Client: My target is phosphoribosylpyrophosphate synthetase from Saprospiraceae: MILDKYDTLMVAVDDLTAKGYTDTFKARKQVVEALYAKQEFDPEDLRIVKTYRFDGMTNPSDDVELFAIMANDGTMGTLVHSYGAEEDQNADMIKKIKFA

The starting minibinder is: SDDEIDEFIEILKEMKKKAKDPKVKKFLNKMIKELKIGKEKGVSIESVLQVLIQLVEQFLDNNKDLDEEERKSLQAFLKFLMDKAQQ

Here is the predicted structure of the unmutated complex.
Amino acid sequence: MILDKYDTLMVAVDDLTAKGYTDTFKARKQVVEALYAKQEFDPEDLRIVKTYRFDGMTNPSDDVELFAIMANDGTMGTLVHSYGAEEDQNADMIKKIKFA
Amino acid sequence: SDDEIDEFIEILKEMKKKAKDPKVKKFLNKMIKELKIGKEKGVSIESVLQVLIQLVEQFLDNNKDLDEEERKSLQAFLKFLMDKAQQ
């Protein structure tokens, strides 16, 4: 069972990895990629199990969110998202992923 | 291992010395800070690599107007991290 909160991003990823969230997801324009499985997913094949927020950057637009994600095929991993430029197509892709 | 985290910190410090863009310097400082936290907390190298890879990818995605030399330097570091993650 994953925790409701963690003190830091690094500790969060470490605990999630120990609990089976061992892949790394990257949101792209049309798909979400699992970097270690080398597999692409449509957002409807993924579920957000939990989210975490960390203020690891200096400017409010650089806040970091961490997503624990499970795919329909059983792939589990984390997605780190840092807000930045005005246009953020990665945020648009993440919004398409349903909560579990 | 602590030795691998120290290696990453030294690489980032060298990149910081060569960086000209203040945003890049600030980002490199933040990565060094995350690595020091990871070392203090005894996190696994696998978790360190996951954090670093995702932070570098996000920085590159959010800063598409970087000078070409600095962009290539960060992309090379990203490839180095990904190669390490596959070992």

How does it sit?

Consultant: All structures and outcomes here are computed predictions, untested by experiment. The binder's third helix supplies most contacts: Val51 rests on a hydrophobic patch, and Gln54 hydrogen-bonds to a target strand. Binder Ser44 and Ser47 bond to target Asp14.

Client: What does Val51→Ile do?

Consultant: Val51 nestles against target Leu9, Met10 and Val13. Predicted affinity falls. Isoleucine keeps the same neighbours, so its extra bulk may fit poorly.

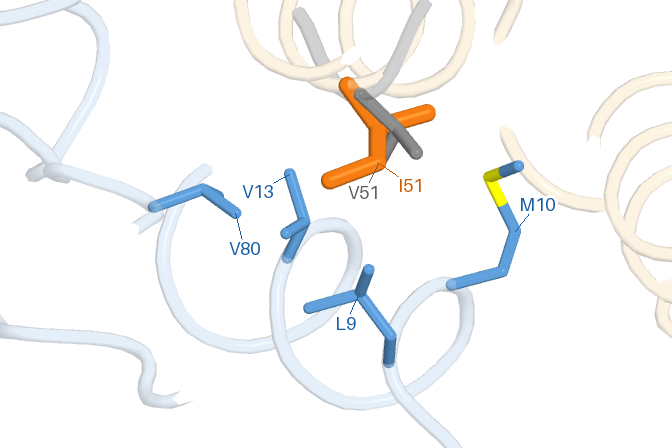
Val51→Ile, old side chain gray and new orange, with target Leu9, Met10 and Val13 in blue. Throughout, dashed lines are the polar contacts of just the one model drawn; the description keeps to bonds found in a majority of the models.

Client: And binder Lys26→Arg?

Consultant: This second-helix lysine grazes target Thr58. Predicted affinity holds steady. Arginine merely brushes target Asn59, and the parent stays.

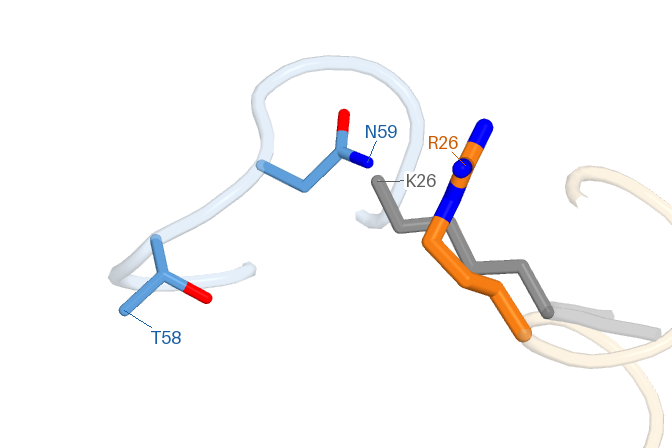
Binder Lys26→Arg, with target Thr58 and Asn59.

Client: Glu34→Phe with Lys64→Leu?

Consultant: Glu34, on the second helix, skims target Leu9 and Met10; loop residue Lys64 has no lasting contact. The pair is predicted to diminish binding. Phenylalanine leans on target Leu9 and leucine stays free, but binder Asn62 loses its hydrogen bond to target Ser82. Neither substitution can be blamed alone.

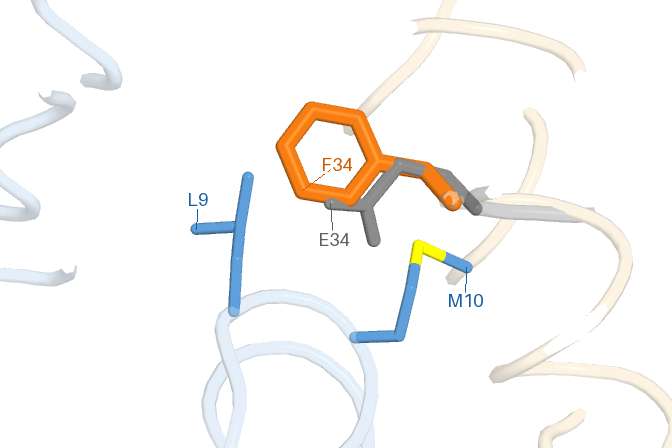
Glu34→Phe, with target Leu9 and Met10.

Client: What about Glu57→Trp?

Consultant: Glu57, on the third helix, forms a salt bridge with target Lys26. Predicted affinity rises, and this mutant becomes the parent. Tryptophan spreads across target Thr24, Lys26 and Leu35; that broader packing probably outweighs the lost charge pair.

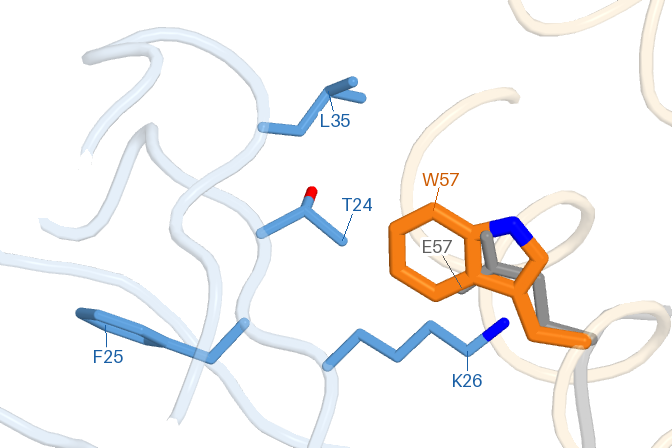
Glu57→Trp, with target Thr24, Lys26 and Leu35.

Client: Gln86→Met?

Consultant: From the fourth helix, Gln86 just reaches target Lys38. The substitution is predicted to boost binding and is carried forward. Methionine lies against target Leu35 and Tyr36, likely extending the hydrophobic contact beside binder Trp57. Binder Lys30 also gains a hydrogen bond to the target backbone, while Gln50 loses one.

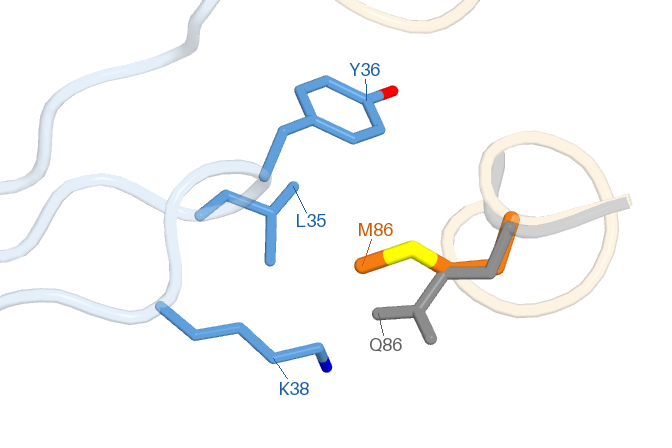
Gln86→Met, with target Leu35, Tyr36 and Lys38.

Client: How about Lys33→Trp?

Consultant: Lys33, on the second helix, grazes target Met57. Predicted affinity hardly moves, so the parent stands. Tryptophan also only grazes it, apparently finding little to cover.

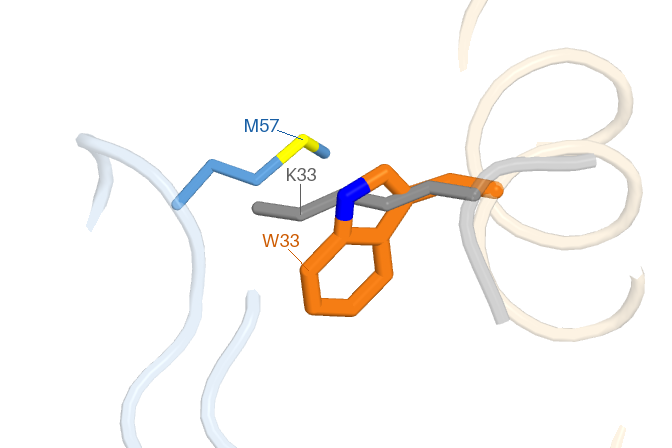
Lys33→Trp, with target Met57.

Client: Lys64→Ile?

Consultant: In this parent, Lys64 brushes target Gln89. Predicted binding is essentially unchanged, and lysine stays. Isoleucine finds no stable partner, suggesting this loop position contributes little.

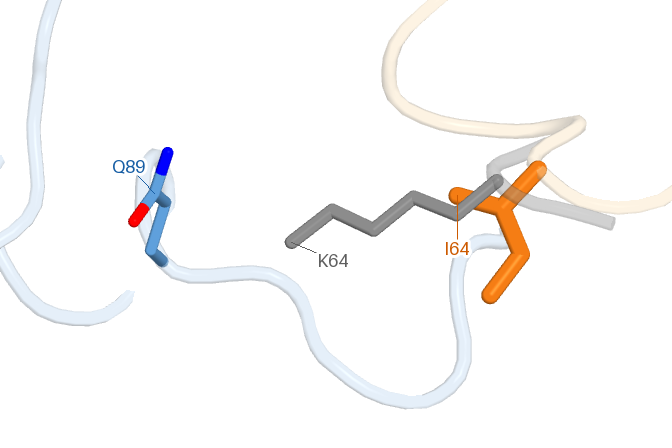
Lys64→Ile, with target Gln89.

Client: What happens with Gly38→Gln?

Consultant: Gly38, on the second helix, lightly touches target Met10. Predicted affinity falls sharply. Glutamine meets that methionine and hydrogen-bonds to target Thr8, but binder Ile37, Gln58 and Asp61 lose interactions. A side chain here may push the binder out of position.

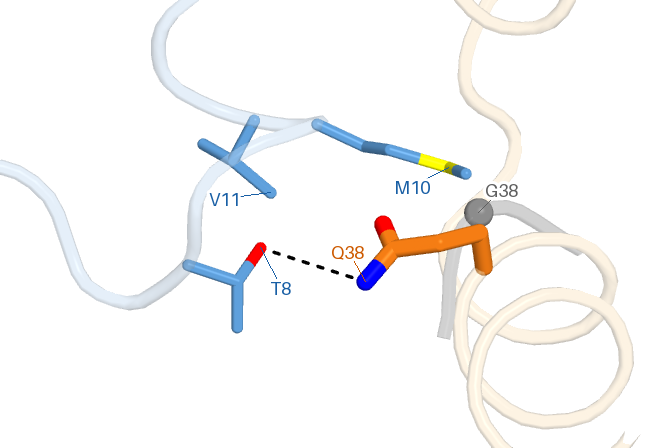
Gly38→Gln, with target Thr8, Met10 and Val11.

Client: Glu34→Ile?

Consultant: Glu34 now rests against target Leu9. This substitution is predicted to diminish binding. Isoleucine contacts target Met10 instead, and binder Gln58 loses its hydrogen bond to target His81. Added hydrophobicity here may shift the fit.

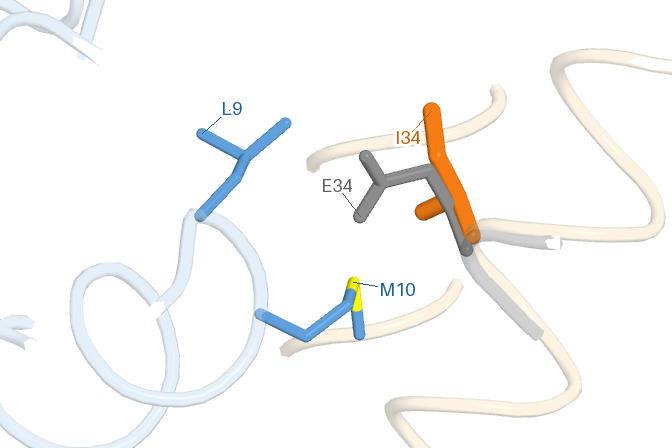
Glu34→Ile, with target Leu9 and Met10.

Client: And Gln54→Asn?

Consultant: Gln54 sits against target Thr24, Leu79 and Val80, hydrogen-bonding to target Thr78 and the Val80 backbone. Predicted affinity falls. Asparagine retains only the packing against Val80; its amide, one carbon shorter, probably cannot reach the bonding partners.

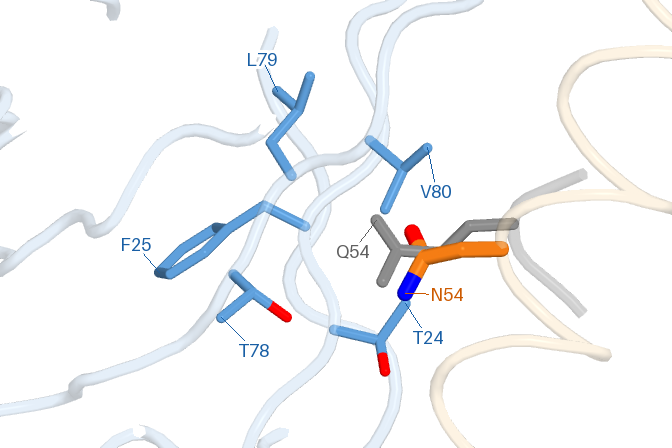
Gln54→Asn, with target Thr24, Thr78, Leu79 and Val80.

Client: Lys30→Leu together with Asp61→Ser?

Consultant: Lys30, on the second helix, bonds to the backbone of target Asp62. Asp61, on the third, forms a salt bridge with target Lys26 and a hydrogen bond with target Asn90. Predicted affinity falls steeply. Leucine disengages, and serine scarcely reaches target Lys26. The lost polar links likely matter, though their shares cannot be separated.

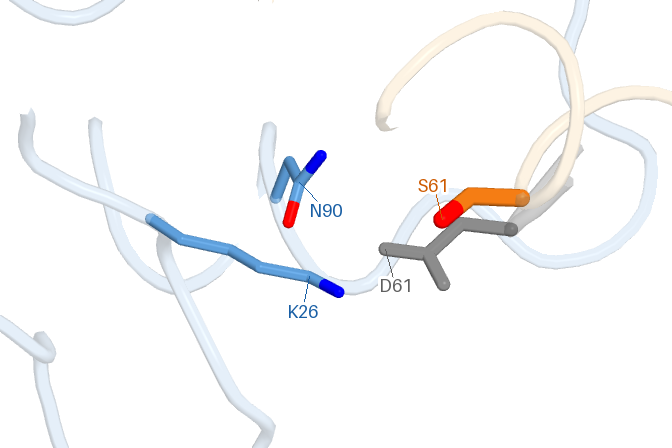
Asp61→Ser, with target Lys26 and Asn90.

Client: Lys33→Ser?

Consultant: Lys33 still skims target Met57. Predicted affinity stays level, and the parent is retained. Serine makes no lasting contact. With large and small residues both tolerated, the position looks peripheral.

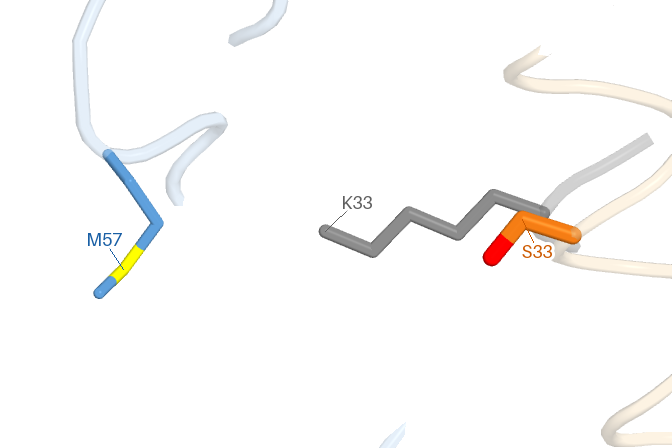
Lys33→Ser, with target Met57.

Client: What of Gln54→Leu?

Consultant: Gln54 holds target Thr78 and the Val80 backbone through its amide. Leucine is predicted to diminish binding greatly. It keeps the packing against target Thr24, Leu79 and Val80, but its side chain cannot hydrogen-bond, probably leaving polar target groups covered and unpaired.

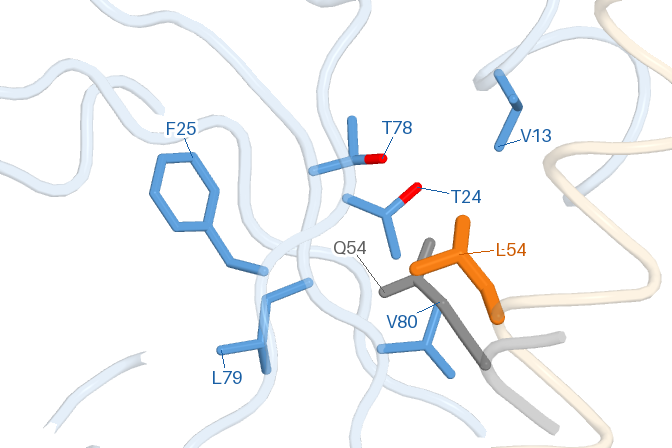
Gln54→Leu, with target Thr24, Thr78, Leu79 and Val80.

Client: Binder Lys26→Arg, on this parent?

Consultant: Here the lysine forms a salt bridge with target Asp62. Predicted affinity is again about the same, so lysine remains. Arginine preserves the bridge; either positive charge seems to serve.

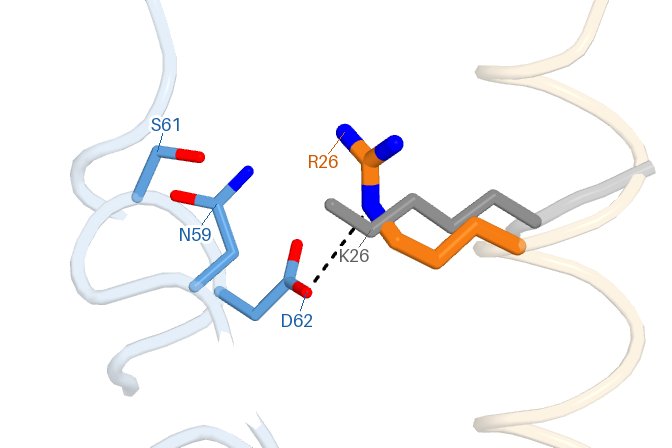
Binder Lys26→Arg, with target Asn59, Ser61 and Asp62.

Client: Lys30→Arg with Gln50→Asn?

Consultant: Lys30 bonds to target Asp62's backbone. Gln50, on the third helix, hydrogen-bonds to target Thr24 and Tyr36 and leans on that tyrosine. Predicted affinity rises, making this mutant the parent. Asparagine keeps those hydrogen bonds, while arginine only brushes target Leu9, Asp62 and Val64. Binder Leu55 gains contact with target Leu9, and binder Gln58 with target Val80. The helix may settle closer, but neither substitution can take sole credit.

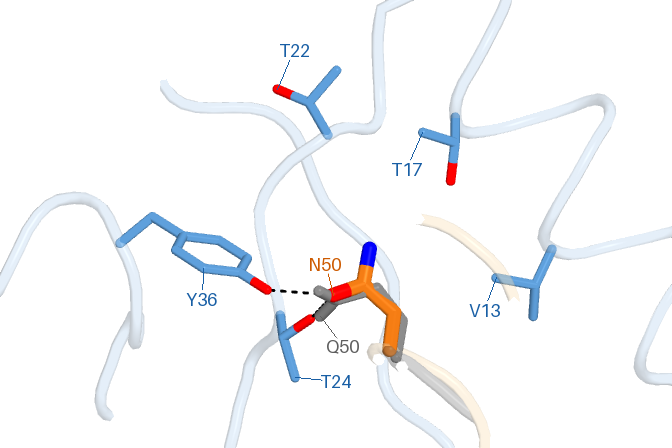
Gln50→Asn, with target Thr24 and Tyr36.

Client: Glu46→Gln?

Consultant: Glu46, early in the third helix, has no regular target partner. Predicted binding is much the same, and the parent stands. Glutamine touches target Thr17 and bonds to target Thr22's backbone; the contacts don't explain why this brings no gain.

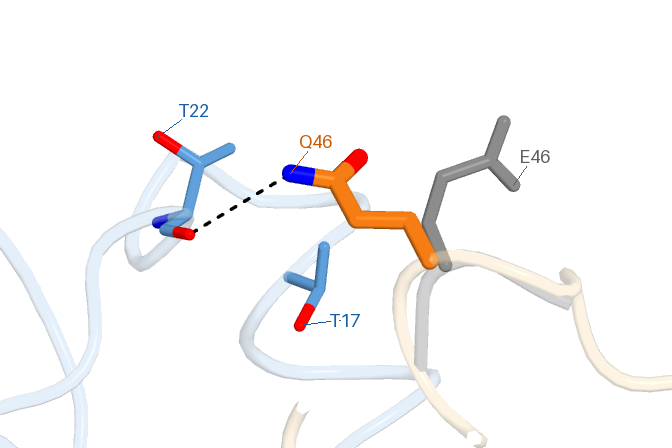
Glu46→Gln, with target Thr17 and Thr22.

Client: How does Gln54→Leu fare on this parent?

Consultant: Gln54 still bonds to target Thr78 and Val80. Predicted affinity falls. Leucine fills the site without those bonds, and binder Ser44 loses a hydrogen bond to target Asp14. Packing alone again seems insufficient.

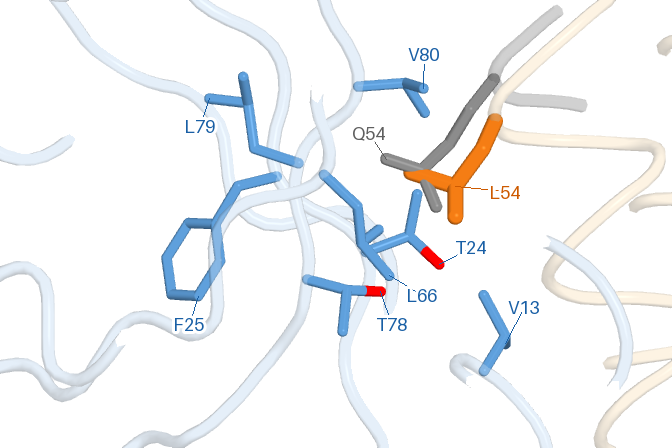
Gln54→Leu, with target Thr24, Thr78, Leu79 and Val80.

Client: Val43→Ile with Ser47→Val?

Consultant: Loop residue Val43 touches target Met10 and Asp14; Ser47 touches target Val13 and bonds to Asp14. Predicted affinity shows little change, so neither is kept. Isoleucine adds contact with target Val11 and valine with target Thr17, but hydrogen bonds to target Asp14 and Thr24 disappear. The gains and losses plausibly cancel.

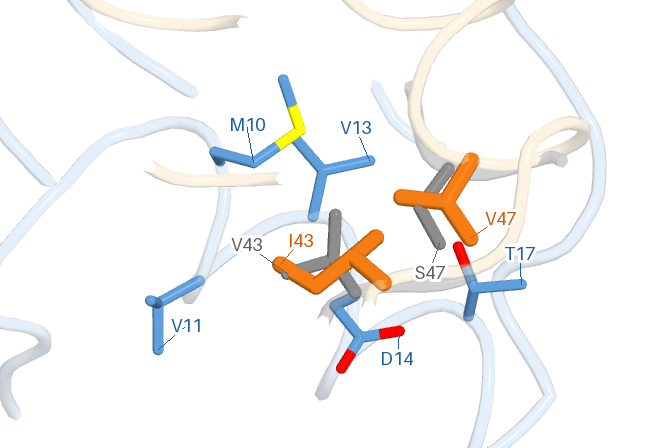
Val43→Ile and Ser47→Val, with target Met10, Val11, Val13, Asp14 and Thr17.

Client: Which design comes out best overall?

Consultant: The one carrying Lys30→Arg, Gln50→Asn, Glu57→Trp and Gln86→Met, with predicted affinity far above the start and a confidently modelled interface: SDDEIDEFIEILKEMKKKAKDPKVKKFLNRMIKELKIGKEKGVSIESVLNVLIQLVWQFLDNNKDLDEEERKSLQAFLKFLMDKAMQ

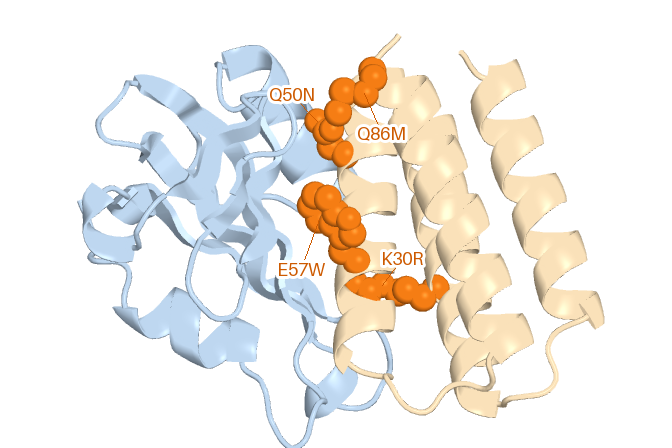
The final complex, target pale blue and binder pale orange, with substituted side chains as orange spheres.

Client: So what does this target want from a binder?

Consultant: The predictions favor a third helix that combines well-placed polar groups with snug packing. That means glutamine at 54, long enough to bond to the target strand, and valine at 51 on the hydrophobic patch. They also favor large nonpolar side chains around target Leu35: tryptophan at 57 and methionine at 86.

Asn50 with Arg30 is supported only as a pair. Asp61 opposite target Lys26, a positive residue facing target Asp62, and the serines at target Asp14 look sensible to keep, though their individual worth is not isolated. Binder positions 33 and 46 appear tolerant.

The predictions argue against shortening Gln54 or removing its amide, adding bulk at 38 or 51, placing isoleucine at 34, and stripping the charges from 30 and 61 together.